The target was a HEAT repeat domain-containing protein from the Terrabacteria group.

Target sequence: MSERITNNYNPTPDDIREWGYDEDLYFMEQDEDLLLYGLGYVPVLLELAQDPACPKQDYALWILGQFARESALYRRSEQLEGLQKVVVLLQTSQPSVQDWRNYVDRLLAYQAPPFAVNEQKAWIMAQDLLVGIGRVGQINRVTEQPSDVWCFSLITSIHEQLSITKRTGVYTYQRLV

Starting minibinder sequence: MSLSLEELREELASIDPSNLDKSDMRKLFRLYNKVTFGHITDEDFIEIIELVEKYRRVKRYYLEHKR

Predicted starting complex, target first:
């Protein structure tokens, strides 16, 4: 049917519910899961993720996980603020959705407004941020940087560095030449 | 078999979901979520390794460091 989300770039919550319960629409087109990366879709995706009868329960949760992770990684403050409002009100008996809520809480803690970022938080932030941009590997602390930043580099590529401002958590990724 | 959570997440991300049957597809996303949220058991670890070995072209990947 043409009213399915495959031909609609602005699906409604009802379109998402129909898609969620239709086992035959699991992967509609390449990159169509990206249509669901939006704060406005979080409530309906949580509805699907909380229903054990939903064929796309785990897929909806995966989208929610990736949306939260990307919002934190790229410091998309509007998305992070919206996620905070959602998780504060979220009541669920589903353990996997409770895990997602706890994950969002951890991500938000790393994005807290201009608070001092201690070294332990900086290590966690650096690991998550580098993985999010596709840089996998062990990181090391770089101690030869200004005293107001936590600086990290990849063990396999000392020319790729992530600096996190101690006072604010503002970060900069750069590739040194 | 001592892989970090980030290494496990990457291994799961390397699987092309278009090649999985529906049961393995649901398992993939369930395990991916558990790794991402940081709540895996020893049984989950075994399931992850088995799923990756089933759909990976290069055998013994987890027993050898990749350069």
């Amino acid at each position: 049917m043409s009213e399915r989300i495959t031909n609609n770039y602005n699906p409604t919550p009802d379109d998402i519910r129909e898609w969620g319960y239709d086992e035959d629409l699991y992967f509609m087109e390449q990159d169509e899961d990206l249509l669901l990366y939006g704060l406005g879709y979080v409530p309906v995706l949580l509805e699907l993720a909380q229903d054990p009868a939903c064929p796309k329960q785990d897929y909806a949760l995966w989208i929610l996980g990736q949306f939260a992770r990307e919002s934190a990684l790229y410091r998309r403050s509007e998305q992070l603020e919206g996620l905070q409002k959602v998780v504060v009100l979220l009541q669920t008996s589903q353990p996997s959705v409770q895990d997602w809520r706890n994950y969002v809480d951890r991500l938000l803690a790393y994005q807290a407004p201009p608070f001092a970022v201690n070294e332990q938080k900086a290590w966690i932030m650096a690991q998550d941020l580098l993985v999010g941009i596709g840089r996998v590997g062990q990181i090391n602390r770089v101690t030869e940087q200004p005293s107001d930043v936590w600086c990290f580099s990849l063990i396999t590529s000392i020319h790729e560095q992530l600096s996190i401002t101690k006072r604010t958590g503002v970060y900069t990724y750069q590739r040194l030449v | 078999m001592s892989l970090s959570l980030e290494e496990l997440r990457e291994e799961l991300a390397s699987i092309d979901p278009s090649n999985l049957d529906k049961s393995d597809m649901r398992k993939l996303f369930r395990l991916y979520n558990k790794v991402t949220f940081g709540h895996i058991t020893d049984e989950d670890f075994i399931e992850i390794i088995e799923l990756v070995e089933k759909y990976r072209r290069v055998k013994r990947y987890y027993l050898e460091h990749k350069r």

Every structure here was predicted and every binding outcome inferred from those structures, with nothing measured.

The first mutant carried Y32H and F37L, and it was predicted to be a far looser binder than its parent, the starting design. Both positions lay in helix 2 of the binder. Tyr32 had rested against the target's Trp62, while Phe37 had nestled among target residues Leu61, Gly65, Asp99, Trp100 and Tyr103, its backbone hydrogen-bonding to Arg106. The mutant could not be placed reliably on the target. Smaller side chains may have covered this largely hydrophobic surface poorly, though neither replacement could be blamed individually. Both were discarded.

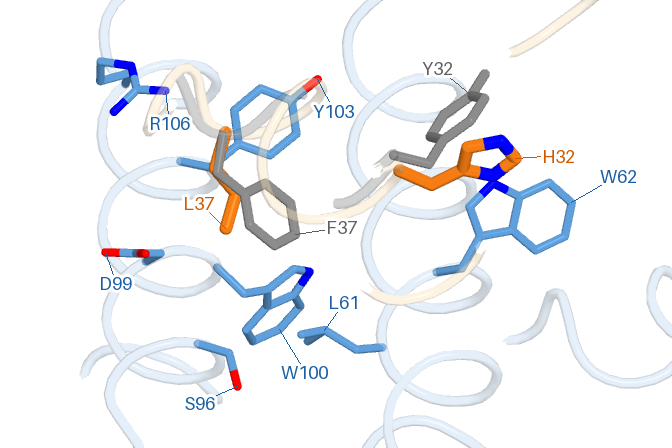
Y32H and F37L are overlaid on the parent's pose near target Trp62, Trp100 and Tyr103, with old side chains gray, new ones orange and target residues blue. In every panel, a dashed line is a polar contact in that particular model; the text goes by what most predictions agree on, which may be fewer bonds.

In terms of predicted binding, L5R with E6Q was an improvement over the parent. In binder helix 1, position 5 made no lasting contact as either leucine or arginine. Glu6 had only grazed the target's Gln127, whereas Gln6 hydrogen-bonded to the backbone of target Gly137 and lay against Gln138. An amide can donate a hydrogen bond to a backbone carbonyl, which a carboxylate cannot. That might explain the gain, but the replacements were not tested separately. This mutant became the parent.

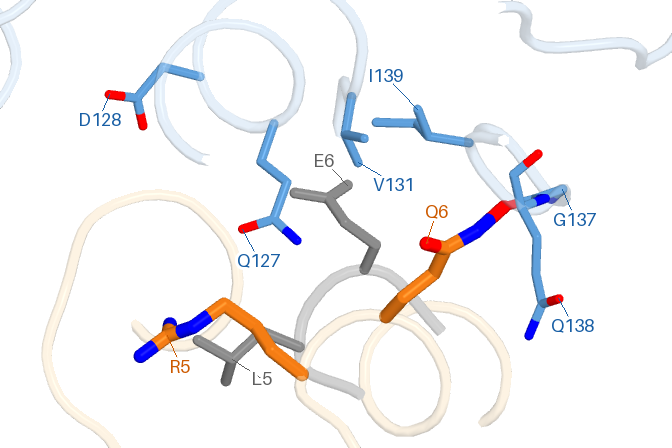
L5R and E6Q are shown with target Gln127, Asp128, Gly137 and Gln138.

S18R was a large loss for computed binding. Ser18 sat in a binder loop with no persistent target contact, yet with arginine there the complex had no dependable arrangement. The contacts did not explain this, and serine stayed.

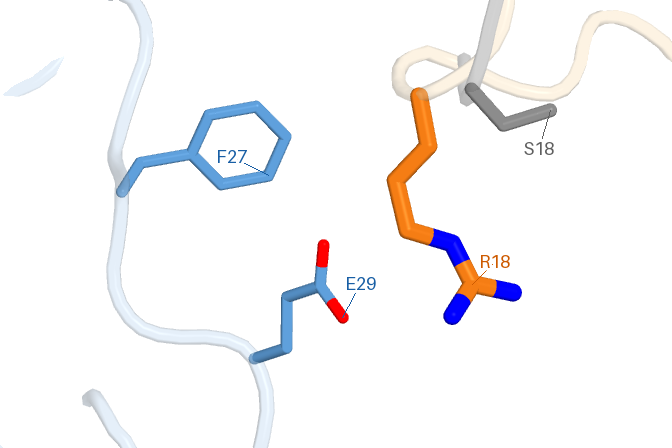
S18R is overlaid on the parent's pose beside target Phe27 and Glu29.

The model said Y32W greatly weakened the interface. The parent's Tyr32, in helix 2, touched both Trp62 and Ile133 of the target, and the tryptophan version had no convincing docked position. Since this was a lone replacement, being aromatic was evidently not enough here. Tyrosine's particular size and shape probably suited the space, and it was retained.

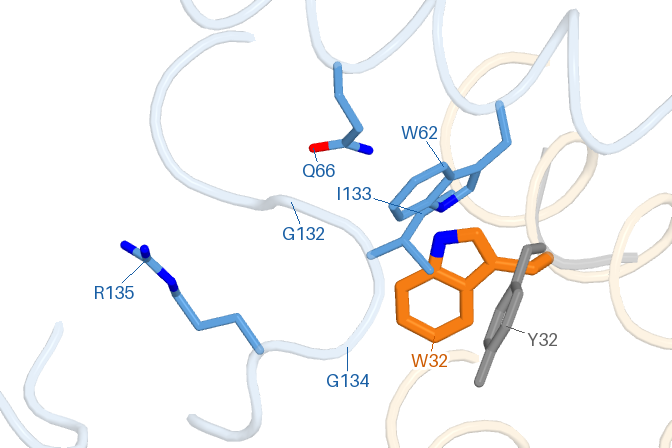
Y32W is superimposed on the parent's pose with target Trp62, Gln66 and Ile133.

The predicted verdict on N33L with F37M was sharply reduced binding. In helix 2, Asn33 had hydrogen-bonded to the backbone of target Asp58 while touching Leu61 and Trp62, and the binder's Phe37 had occupied the site around target Trp100 and Tyr103. No trustworthy complex emerged. Leucine has no side-chain amide and methionine no flat ring, so either change could have mattered. The parent stood.

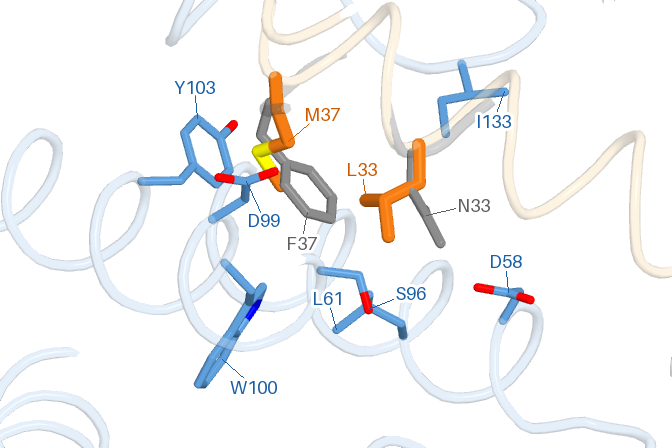
N33L and F37M are laid onto the parent's pose near target Asp58, Leu61, Trp100 and Tyr103.

Carrying Q6M, K22R and F29L, the binder formed a modelled interaction far weaker than the parent's. In helix 1, Met6 touched target Gln127, giving up glutamine's bond to Gly137 and contact with Gln138. In helix 2, Arg22 traded lysine's bond to the target's Glu23 backbone for a salt bridge with Asp24 and contact with Tyr26. The binder's Leu29 still reached target Tyr59 and Trp62, but not Phe27 and Asp58 as phenylalanine had. The binder also moved. The new salt bridge apparently could not offset the losses, and none of these replacements was kept.

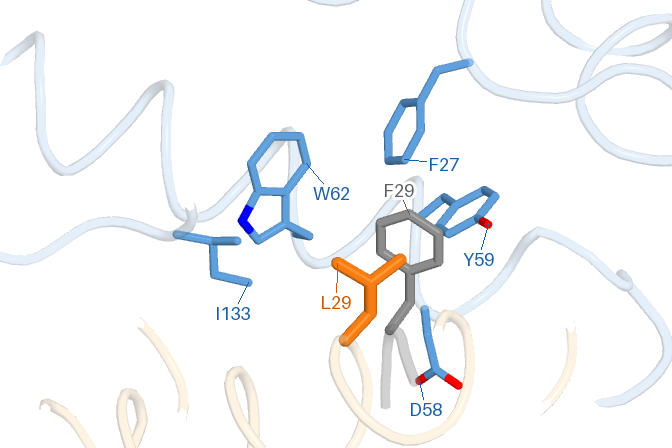
F29L is shown with target Phe27, Asp58, Tyr59 and Trp62.

Next under evaluation were L20N, R30H and Y32R, and the result was predicted to be a much looser binder than the parent. Leu20, in a binder loop, had made no regular contact. In helix 2, Arg30 had leaned on target Asp58, and Tyr32 on target Trp62 and Ile133. The mutant's position was too uncertain to read contacts from. Removing a positive charge beside an aspartate and adding one against hydrophobic residues were both plausible costs. The set was dropped.

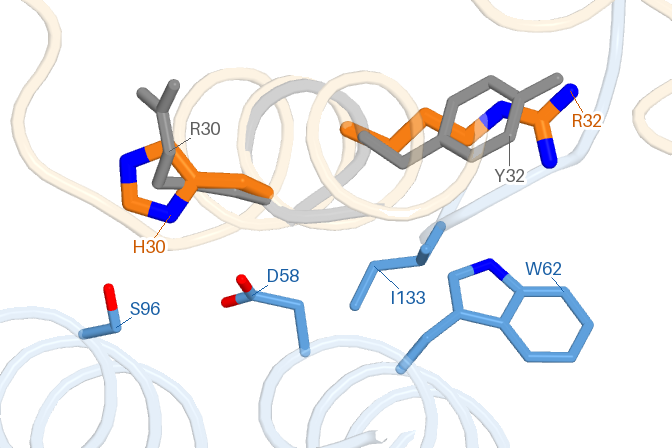
R30H and Y32R are shown with target Asp58, Trp62 and Ile133.

For expected binding, E10Q, R30E and Y32L together were a big step backward from the parent. In helix 1, Glu10 had hydrogen-bonded to the target's Gly137 backbone, but Gln10 merely brushed Val136, Gly137 and Gln138. In helix 2, Glu30 put a negative charge next to target Asp58, and Leu32 kept contact with target Ile133 but lost Trp62. The binder shifted, its Lys22 losing the bond to target Glu23 and its Phe29 leaving target Phe27. Charge repulsion and lost aromatic packing may both have contributed, and the parent was unchanged.

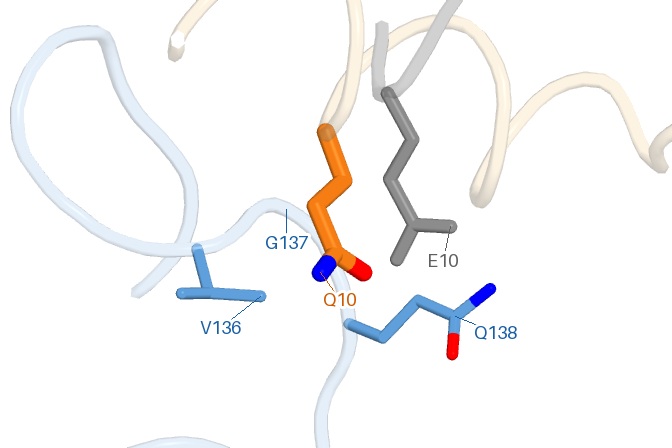
E10Q is shown beside target Val136, Gly137 and Gln138.

The combination of R26I, F29V and Y32W was a heavy loss for predicted binding, leaving no well-defined complex. All lay in helix 2. Arg26 had touched target Pro55 and hydrogen-bonded to its backbone, a bond isoleucine's side chain cannot make. Valine offered much less surface than Phe29 had spread over target Phe27, Asp58, Tyr59 and Trp62. Because Y32W had already been very damaging alone, this rejected mutant said little about the other replacements.

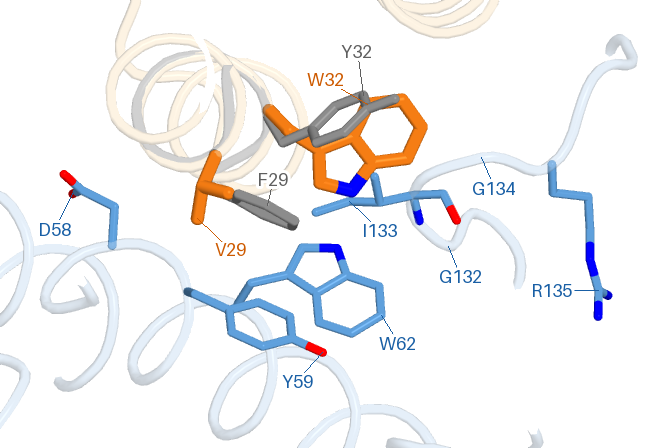
F29V and Y32W are overlaid on the parent's pose with target Asp58, Tyr59, Trp62 and Ile133.

According to the model, R9Y strengthened the interface. Arg9, in helix 1, had touched only Val131 of the target. Tyrosine kept that contact, extended it to Gly132 and hydrogen-bonded to the Gly132 backbone. A ring tipped with a hydroxyl seemed well suited to a target loop offering both nonpolar surface and backbone groups. The binder settled differently, bringing its Arg5 against target Gln127 and into a salt bridge with Asp128, although Phe29 lost target Phe27 and Tyr32 lost target Ile133. R9Y was carried forward.

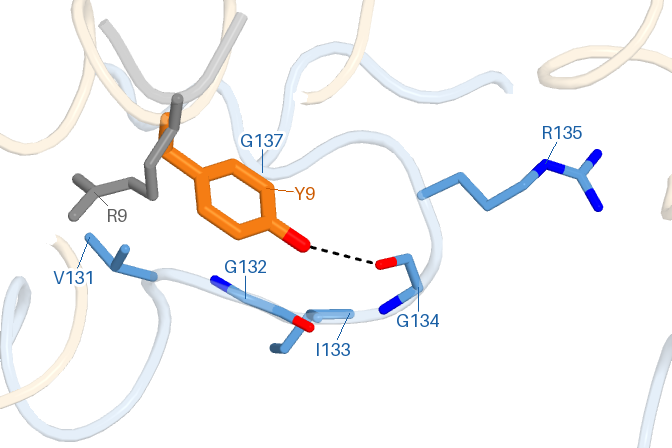
R9Y is shown with target Val131, Gly132 and Ile133.

For Y9N with N33K, the computed verdict was greatly reduced binding, with no reliable placement of the binder. Asparagine removed the helix 1 ring that had lain on target Val131 and Gly132. In helix 2, a long, charged lysine displaced the compact Asn33, which had hydrogen-bonded to the backbones of target Asp58 and Trp62. Together with the N33L mutant, this suggested a need for a short amide at position 33, though that position was never changed alone. Neither replacement was adopted.

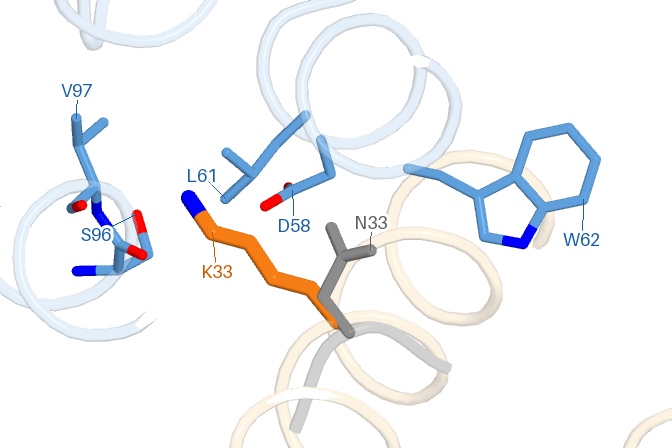
N33K is laid onto the parent's pose near target Asp58, Leu61 and Trp62.

With R26L, the binder's predicted interaction with the target was weaker than the parent's. Arg26, in helix 2, had lain against target Pro55 and bonded to its backbone, whereas leucine turned to target Leu25. As the binder repositioned, its Lys22 also met Leu25, and its Phe29 lost touch with target Tyr26. The new packing seemed a poor trade for a long hydrogen-bond donor, so arginine remained.

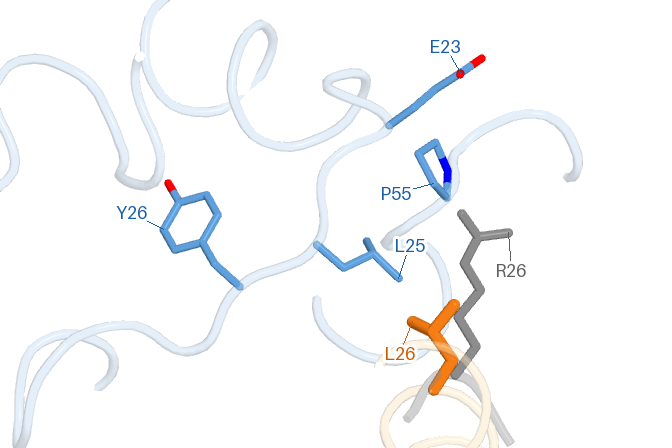
R26L is shown with target Leu25, Tyr26 and Pro55.

R5Y and F37I were evaluated together, giving what was modelled as a far looser binder than the parent. In helix 1, Tyr5 held no stable contact where arginine had touched target Gln127 and paired with Asp128. In helix 2, Ile37 reached only target Asp99, abandoning Leu61, Gly65, Trp100 and Tyr103. The binder shifted, and its Gln6, Tyr9 and Phe29 lost target Ile139, Val131 and Tyr26, respectively. Both helices had probably lost an anchor, though their shares of the damage could not be separated. The parent was kept.

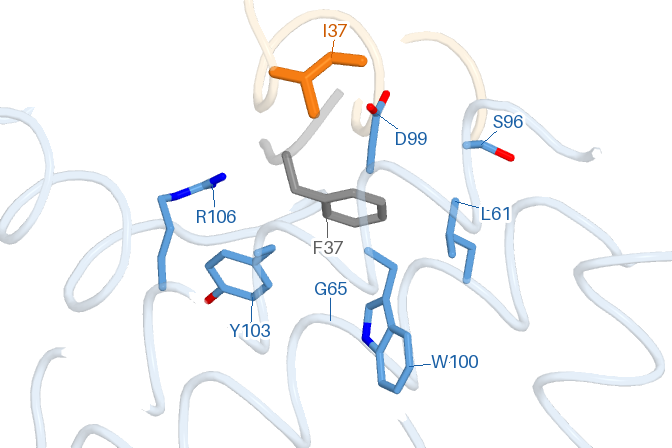
F37I is shown among target Leu61, Gly65, Asp99, Trp100 and Tyr103.

In predicted binding, R67Y was neither a clear gain nor a clear loss relative to the parent. This was the binder's C-terminal residue, and neither side chain engaged the target consistently, which fit the lack of effect. It was not carried forward.

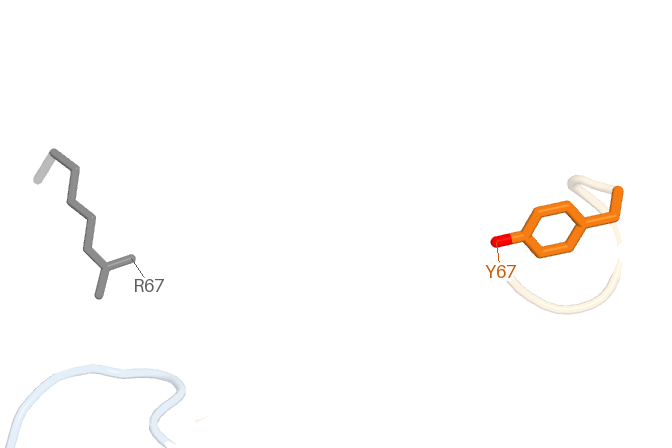
R67Y is shown with the parent laid onto the mutant's pose and no target residue near enough to draw.

Together, E10A, H39T and R56K were a gain for computed binding. In helix 1, Glu10 had rested on target Gln138, while alanine only skimmed Arg135 and Val136. In the loop after helix 2, Thr39 sat against target Asp99, which histidine had scarcely reached. Position 56, in helix 3, had no sustained contact either way.

Elsewhere, the binder's Gln6 left target Gln138 and gained hydrogen bonds to the Gly132 and Ile133 backbones. Its Tyr9 lost the bond to Gly132, and its Arg5 came near the like-charged target Arg106. A smaller residue at position 10 may have let helix 1 fit the target loop differently, and Thr39 may have helped, but no replacement could claim the credit alone. This mutant became the parent.

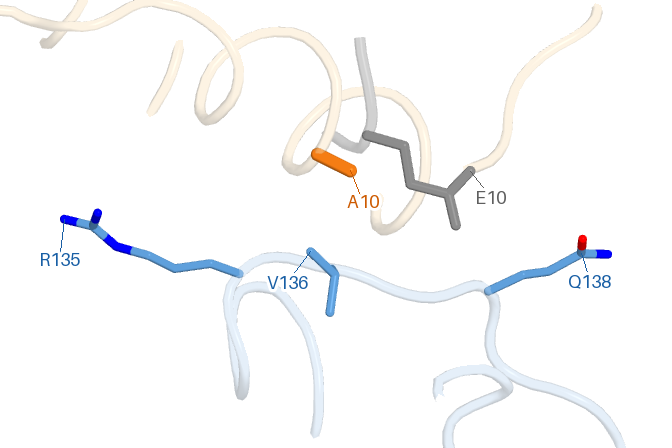
E10A is shown beside target Arg135, Val136 and Gln138.

The model indicated that T36M weakened the interface. Thr36, in helix 2, had touched target Tyr103 and Val131. Methionine kept Tyr103, lost Val131 and reached Trp62, Gly65 and Gln66. The binder moved, bringing its Ala13 onto target Val136 and its Arg5 away from target Arg106, but breaking Arg5's salt bridge with target Asp128 and Gln6's bond to target Gly132. The extra bulk seemingly bought local packing at the expense of helix 1's polar contacts, and threonine stayed.

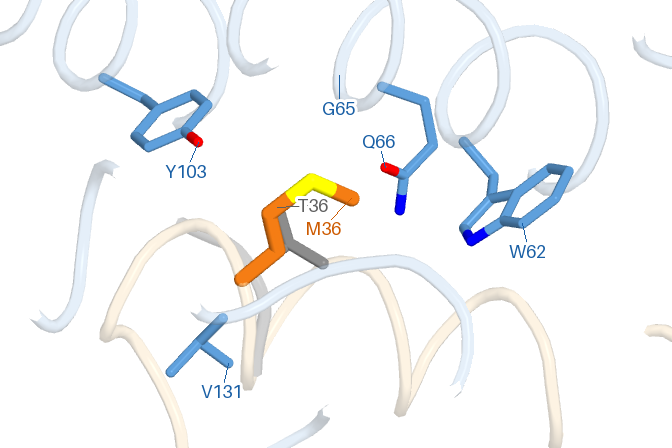
T36M is shown with target Trp62, Gly65, Gln66, Tyr103 and Val131.

The best design overall carried L5R, E6Q, R9Y, E10A, H39T and R56K. It was predicted to bind far better than the starting design, with a confidently modelled interface.

Final sequence: MSLSRQELYAELASIDPSNLDKSDMRKLFRLYNKVTFGTITDEDFIEIIELVEKYKRVKRYYLEHKR

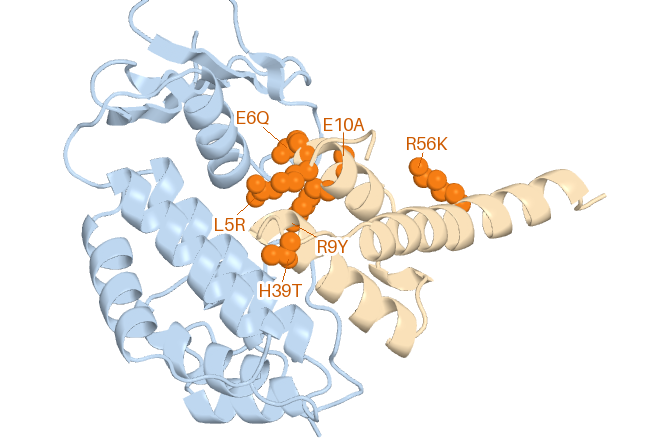
The whole final complex is shown with the target pale blue, the binder pale orange and the side chains that differ from the start as orange spheres.

For this target, the predictions favored a helix 2 with aromatic side chains around a small polar one. Phe29 covered target Asp58, Tyr59 and Trp62, Tyr32 met target Trp62, and Phe37 filled the site lined by target Leu61, Trp100 and Tyr103. Among them, Asn33 bonded to the target's backbone. A compact Thr36 and a long hydrogen-bond donor at position 26 were also preferred, with Arg26 finally reaching the backbones of target Pro52 and Cys54, while Lys22 paired with target Asp24. Single replacements supported the preferences at positions 26, 32 and 36, whereas those at 29, 33 and 37 rested on contacts and combined mutants.

Every predicted gain included a change in helix 1. The favored arrangement had a positive residue at position 5 for target Asp128, an amide at 6 for the backbones of target Gly132 and Ile133, and perhaps a small residue at 10. The clearest case was tyrosine at 9, which ended up against target Gly132 and hydrogen-bonded to Trp62. The predictions disfavored extra bulk at binder positions 32 and 36, leucine at 26 and arginine at 18. Less directly, they argued against removing the helix 2 aromatics or Asn33, and against placing a negative charge beside the target's Asp58.